The starting design is a 66-residue helical minibinder that rests its first two helices against the target, a DUF86 domain-containing protein from Actinomyces. All structures here are computed, and every statement about binding comes from a prediction rather than a measurement.

Target sequence: MRLTAYQLCQEALLHCERARRYAERDLSDPVVVDAIALRMAAMIDVLHRLPDSVRQECFGDEWGDIWGMRNRIVHGYMTVDPRVITLTVQQDLAQVEHEVRCWMQDHAQ

Starting design: DRHDRIIELQQERGRKREELRASGASRERIREAMKEINDFAAKALSDDPDEQDEGIEGMEEALRRA

Computed backbone of the complex, before any changes:
């Protein structure tokens, strides 16, 4: 494993920032919706590589719901209706980002 | 329809979370207060119609109680 837990968190936040930027674009364009979905799934896949103890600190018992969201994204459910992906970015991804940033702040040098 | 209902409930879930944050609730308190609502929201967003219905009904009840 080449990345520390802190570096994995940094990588996850880069995906999150891209998803947020893409969400500012024309959501009637399916390429934009697909790009958002890709970045959200990538963020969660990076967080899946964290040690179990770090995921527990960040997310508590909610990791199962976060992983389930990743699976629904991969299966395409969230890209069928752009309103779903918009709300997911605004609410769920933003909350995941908040928890990751809090953990990083507590563990900064 | 079902999709419209899910969108409406997701908006209510977001409003509830923001209400708690604006009231000064800690991260842990928000996580605890939202846990049941979030669990049902995950079911409502599944691709199984029976799970979707369970999630919708659960969200309605949990949001009403909150």
């Amino acid at each position: 494993m080449r990345l520390t837990a802190y570096q994995l968190c940094q990588e996850a936040l880069l995906h999150c920032e891209r998803a947020r930027r893409y969400a500012e674009r024309d959501l009637s364009d399916p390429v934009v919706v697909d790009a958002i979905a890709l970045r959200m799934a990538a963020m969660i896949d990076v967080l899946h590589r964290l040690p179990d103890s770090v995921r527990q600190e960040c997310f508590g018992d909610e990791w199962g719901d976060i992983w389930g969201m990743r699976n629904r994204i991969v299966h395409g459910y969230m890209t069928v209706d752009p309103r779903v992906i918009t709300l997911t970015v605004q609410q769920d991804l933003a909350q995941v980002e908040h928890e990751v940033r809090c953990w990083m702040q507590d563990h900064a040098q | 329809d079902r999709h419209d209902r899910i969108i409406e409930l997701q908006q209510e879930r977001g409003r509830k979370r923001e209400e708690l944050r604006a009231s000064g609730a800690s991260r842990e308190r928000i996580r605890e207060a939202m846990k049941e609502i979030n669990d049902f929201a995950a079911k409502a967003l599944s691709d199984d119609p029976d799970e979707q219905d369970e999630g919708i009904e659960g969200m309605e009840e949990a949001l009403r109680r909150a």

On binder helix 1, Ile7 lies against the target's Arg83, Val84 and Leu87, Asp4 forms a salt bridge with target Arg83, and Arg13 and Arg17 pair with target Asp92. On helix 2, Arg27 and Arg31 pair with target Glu99, and Leu45 meets target Tyr77. Each variant is built on the current lead and compared with it, beginning with this design.

M34I+L45Y+G58V is predicted to be harmful. The binder's Leu45 touches target Tyr77 in the lead, while Met34 and Gly58 make no steady contact with the target. The variant has no reliable placement, so the contacts cannot show which substitution is responsible.

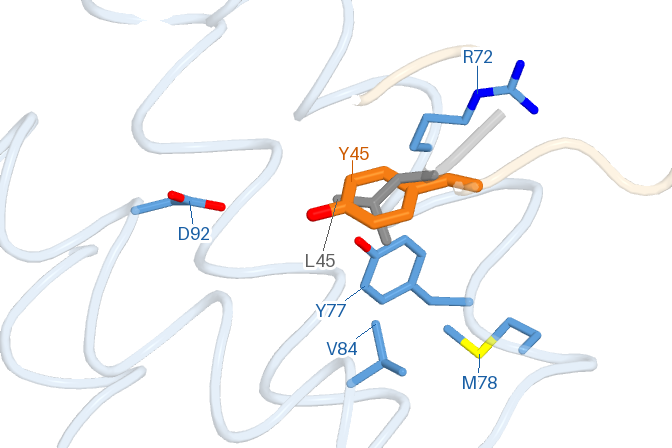
L45Y near target Tyr77, Met78 and Val84, with the old side chain gray, the new one orange and target residues blue. In every panel, a dashed line is a polar contact in that particular model; a bond that most other predictions lack is treated as absent in the text.

R31Y+K35V+L45V is predicted to be very harmful, and the model cannot dock it with confidence. In the lead, binder Arg31 bridges to target Glu99 and hydrogen-bonds to the backbone of target Cys58, while Lys35 bonds to the backbone of target Asp61. Removing positive charge from this acidic patch is a plausible cause, though the shortening at position 45 may contribute.

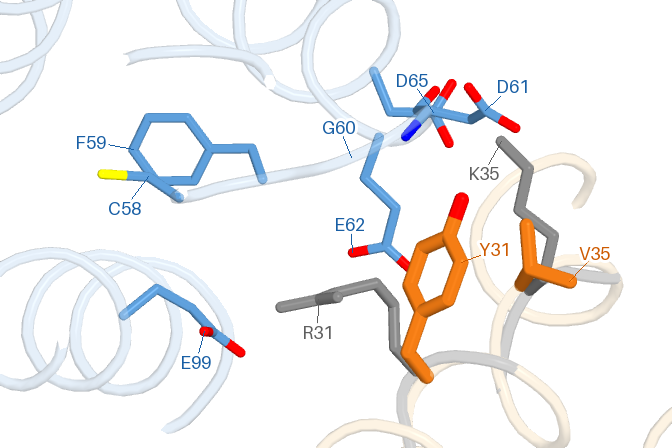
R31Y and K35V laid onto the earlier pose, beside target Cys58, Asp61, Glu62 and Glu99.

K35I alone is predicted to be harmless, with no gain to displace the lead. Isoleucine gives up the lysine's hydrogen bond but lies against the target's Asp61 and Glu62, which suggests that the bond is dispensable.

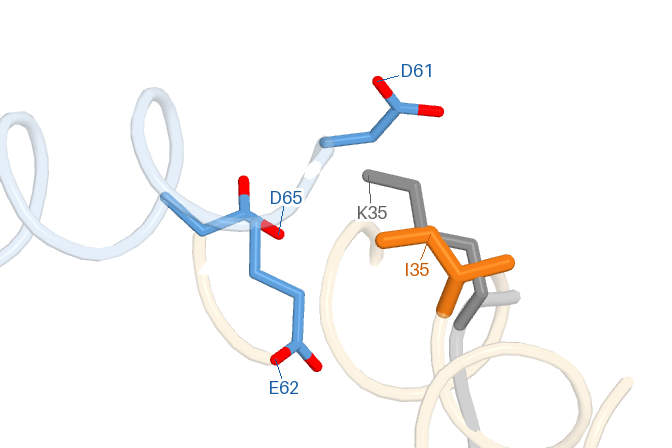
K35I with target Asp61, Glu62 and Asp65.

For A42I, the predicted effect is harmful. Binder Ala42 has a backbone hydrogen bond with target Arg72, and with the larger, branched isoleucine the binder's position becomes uncertain. The contacts offer no clear reason.

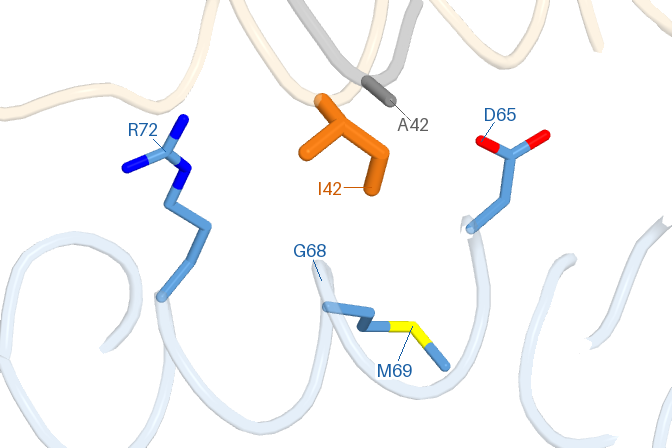
A42I facing target Asp65, Gly68, Met69 and Arg72.

L45Y by itself is predicted to be harmless, and the lead stays. The side chain moves from target Tyr77 to the hydrophobic Met78 and Val84 of the target. Meanwhile binder Arg17 loses its salt bridge and Ala42 its hydrogen bond, so gains and losses may cancel. This substitution alone does not account for the first variant's decline.

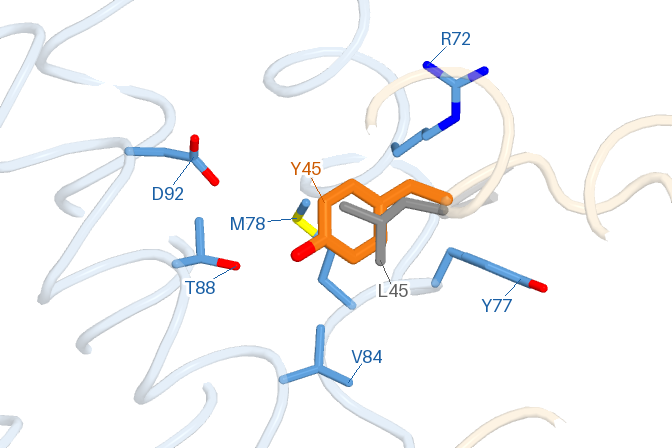
L45Y among target Arg72, Tyr77, Met78 and Val84.

H3R is predicted to be helpful and becomes the current lead. Binder His3 only grazes the target's Tyr77 and Asp81, whereas arginine lies along Asp81 and forms a salt bridge with it. A longer, dependably positive side chain probably suits this acidic loop residue. Binder Asp47 also comes into contact with target Tyr77.

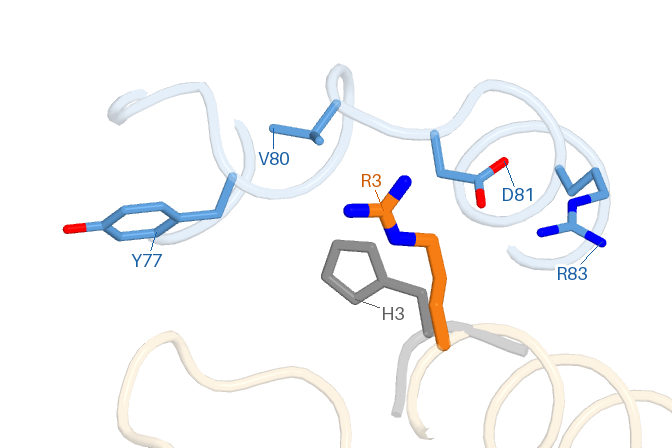
H3R with target Tyr77, Val80, Asp81 and Arg83.

R3K+R13G+K35I is predicted to be strongly harmful, leaving no trustworthy pose. It alters the binder residues that pair with the target's Asp81, Asp92 and Glu62, respectively. Since K35I was tolerated in the starting design, suspicion falls on the arginine replacements. Lysine keeps the charge with less reach, while glycine removes it and tends to weaken a helix.

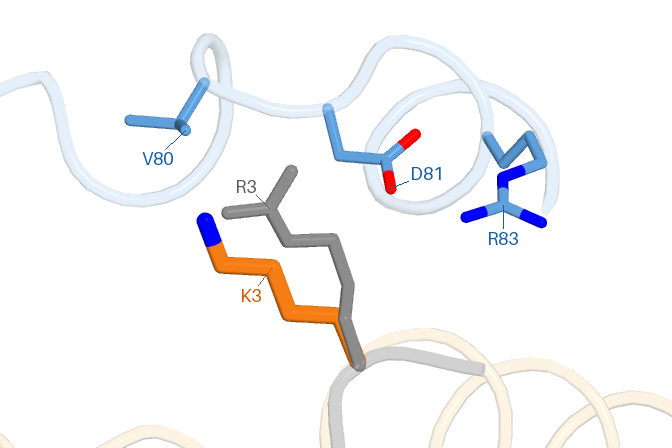
R3K laid onto the earlier pose, near target Val80, Asp81 and Arg83.

A single substitution, G14W, is predicted to be very harmful. Binder Gly14 just brushes target Gln91, and the tryptophan variant finds no convincing placement. There is probably too little room for a large ring where helix 1 passes the target.

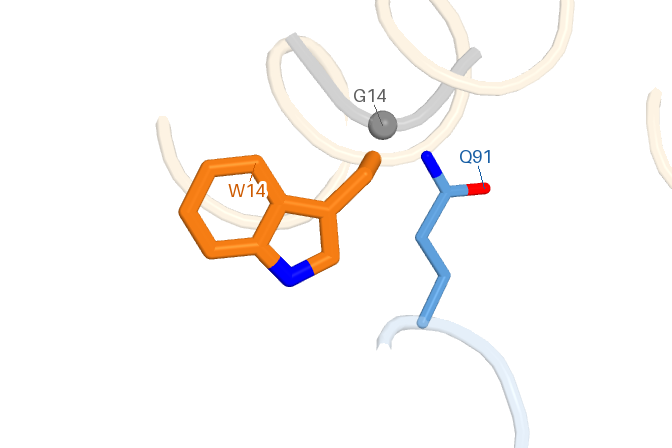
G14W opposite target Gln91.

R27K+R31M+D39F is predicted to be severely harmful, with no dependable complex. Binder Arg27 and Arg31 both pair with target Glu99 in the lead. Lysine may pair less well and methionine cannot form a salt bridge at all. Any relief from removing binder Asp39, which sits near the target's like-charged Glu62 and Asp65, is apparently not enough.

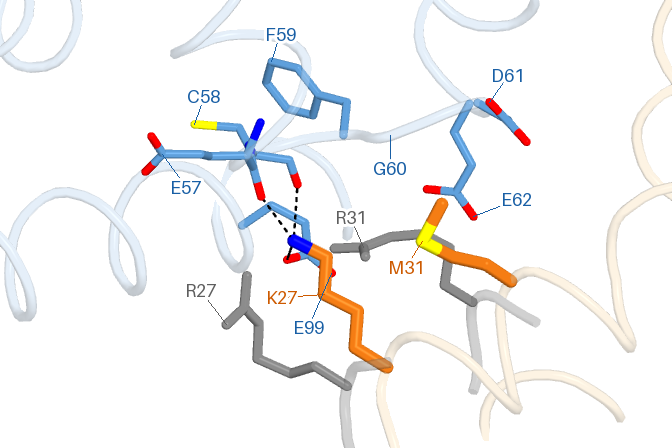
R31M and R27K near target Cys58, Phe59, Glu62 and Glu99.

The prediction for R31Q+A42Y+D47Y is very harmful, and the binder's placement is unresolved. Glutamine can donate hydrogen bonds but lacks the charge that Arg31 offers target Glu99. The tyrosines add bulk where binder Ala42 skims target Asp65 and Arg72 and where Asp47 meets target Tyr77. These effects cannot be separated.

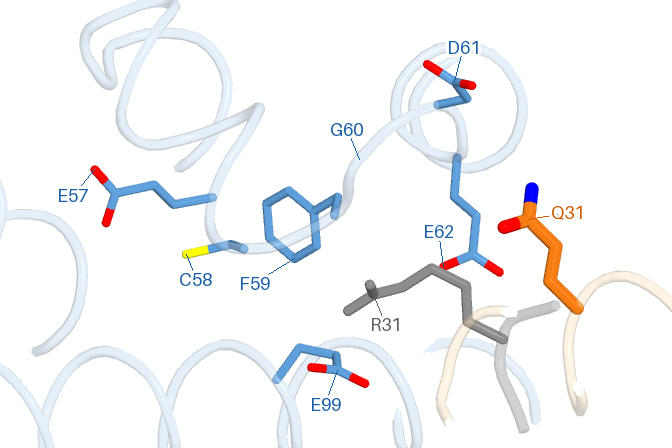
R31Q near target Cys58, Phe59, Glu62 and Glu99.

D39E is predicted to be harmless and is not carried forward. Binder Asp39 sits close to the target's acidic Glu62 and Asp65, while glutamate only skims Asp65. Binder Lys35 gains a salt bridge with target Asp61, without a clear overall benefit.

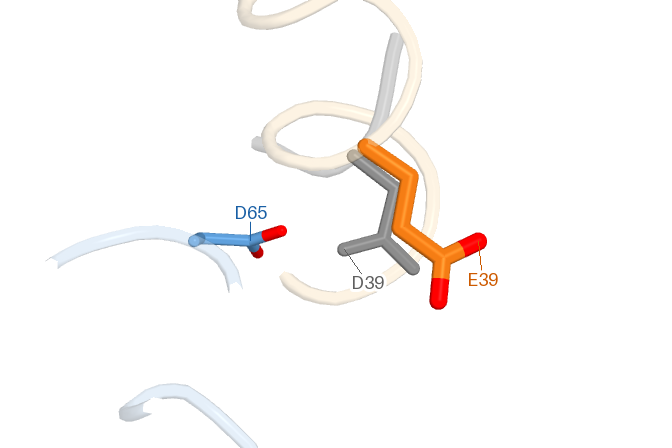
D39E beside target Asp65.

I7A+K35Y+D47E is predicted to be highly harmful, and no firm pose emerges. Alanine is too short to cover the target's Arg83, Val84 and Leu87 as Ile7 does, a likely cost. The variant also removes the charge that Lys35 offers target Glu62 and lengthens the residue touching target Tyr77.

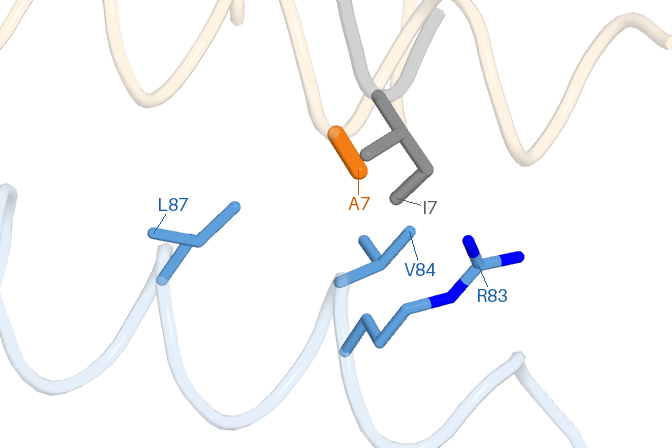
I7A against target Arg83, Val84 and Leu87.

With R3I+R27Q+K35E, the predicted effect is very harmful and the docking is unreliable. The binder loses the charges that pair with target Asp81 and Glu99, and position 35 turns negative beside target Asp61 and Glu62. Poorer charge matching is a reasonable explanation, though no substitution is isolated.

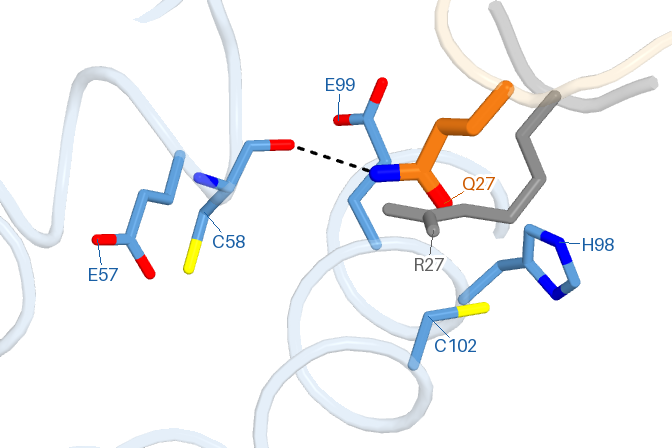
R27Q near target His98, Glu99 and Cys102.

D39Y is predicted to be harmless, so the lead is unchanged. Tyrosine removes the negative charge near target Glu62 and Asp65 but makes no steady contact of its own. Together with D39E, this suggests that the apparent repulsion costs little.

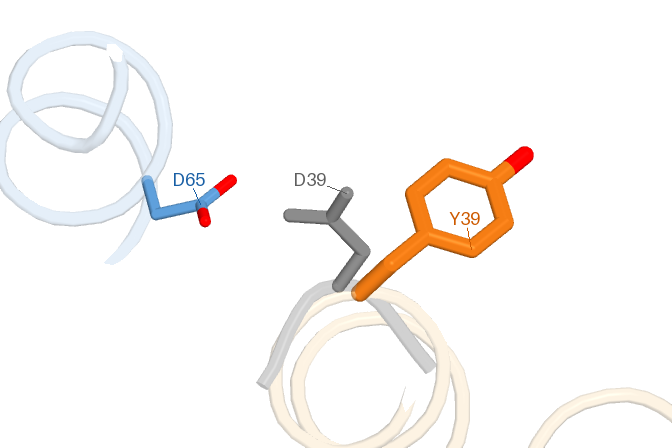
D39Y beside target Asp65.

Q10Y+Q11E+R13L is predicted to be strongly harmful, with no credible placement. In the lead, binder Gln10 has a backbone hydrogen bond with target Gln91, Gln11 rests on target Leu87, and Arg13 pairs with target Asp92. Losing that pair and adding a charge beside a leucine could both hurt, and the tyrosine's own effect cannot be read here.

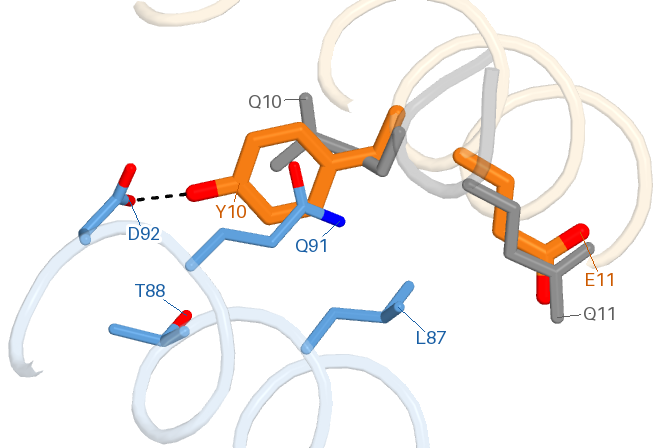
Q10Y and Q11E with target Leu87, Thr88, Gln91 and Asp92.

I7L+Q11I+D39G is predicted to be harmful. Leucine at position 7 keeps target Arg83 but loses Val84 and Leu87, Ile11 only grazes target Leu87 and Gln91, and Gly39 hardly reaches target Asp65. New salt bridges, from binder Arg31 to target Glu62 and binder Glu51 to target Arg72, do not compensate. Looser packing along helix 1 is the likely cost, although glycine may also destabilize helix 2.

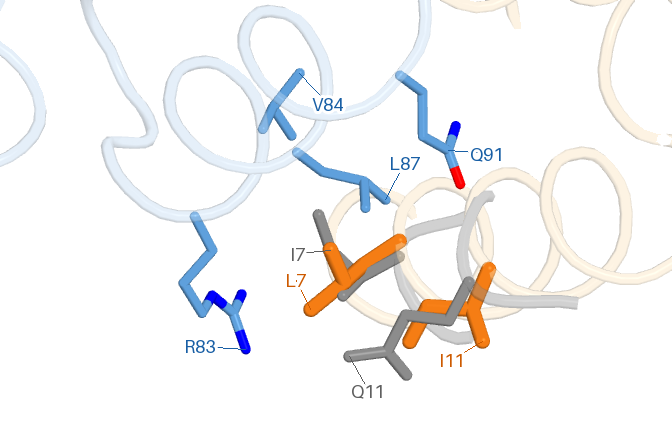
I7L and Q11I with target Arg83, Val84, Leu87 and Gln91.

Q10Y+A41T+A42I is predicted to be very helpful and becomes the current lead, keeping Arg3. Binder Tyr10 retains the backbone hydrogen bond with target Gln91, spreads over the target's Leu87, Thr88, Gln91 and Asp92, and hydrogen-bonds to Asp92. Its ring and hydroxyl appear to suit this partly hydrophobic, partly polar surface.

Binder Ile42 fills in against the target's Asp65, Gly68, Met69 and Arg72, which alanine touched lightly at most, and has a backbone hydrogen bond with Arg72. Thr41, like the alanine before it, makes no steady contact. Elsewhere, binder Arg3 reaches target Met78 and Arg13 bonds to target Gln91. A42I was predicted to be harmful alone in the starting design, and Q10Y appeared in a harmful combination, so context seems to matter and the credit belongs to the set.

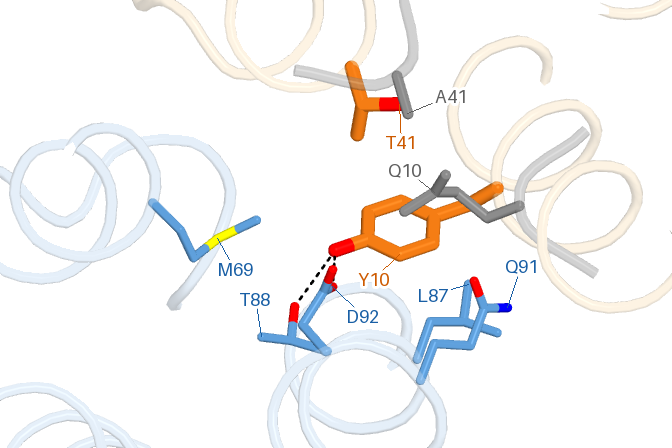
Q10Y and A41T with target Met69, Leu87, Thr88, Gln91 and Asp92.

N38F is predicted to be very harmful. Binder Asn38 lightly touches target Glu62 and Asp65, whereas phenylalanine presses against target Met69 and Arg72 and the pose shifts. Binder Tyr10 gains target Val84 and Arg17 regains its salt bridge with target Asp92, but Arg3 loses target Met78 and Ile7 loses target Val84. The ring seems to make its contacts by pushing the binder out of a better fit.

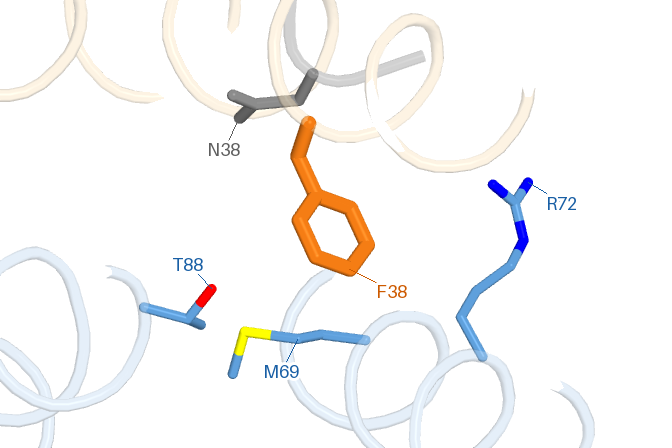
N38F near target Met69, Arg72 and Thr88, with the old binder laid onto the new pose.

The best design overall is the starting design with H3R+Q10Y+A41T+A42I. Its interface is modelled with confidence and is predicted to be much better than that of the start.

Final design: DRRDRIIELYQERGRKREELRASGASRERIREAMKEINDFTIKALSDDPDEQDEGIEGMEEALRRA

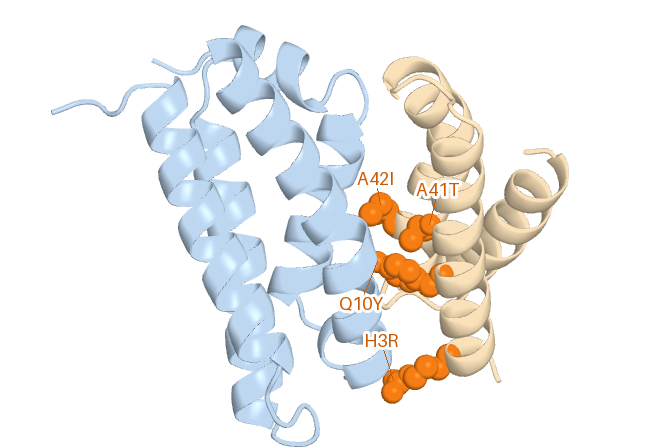
The whole final complex, with the target pale blue, the binder pale orange and the side chains that differ from the start as orange spheres.

Against this target, the predictions favor close packing flanked by positive charges. On binder helix 1, they favor arginine at position 3 for target Asp81, isoleucine at 7 over target Val84 and Leu87, and glutamine at 11 against that leucine. Tyrosine at 10 and isoleucine at 42 are favored as a set with Thr41, covering the surfaces around target Gln91 and Met69. The arginines at 13, for target Asp92, and at 27 and 31, for target Glu99, are best kept: every variant replacing one is predicted to be harmful, though each carries other substitutions too.

Binder positions 35, 39 and 45 allow some change without a predicted gain. The predictions argue against large rings at 14 and 38, against reshaping the side chain at 7, and against stripping positive charge from several of the sites that face the target's acidic residues.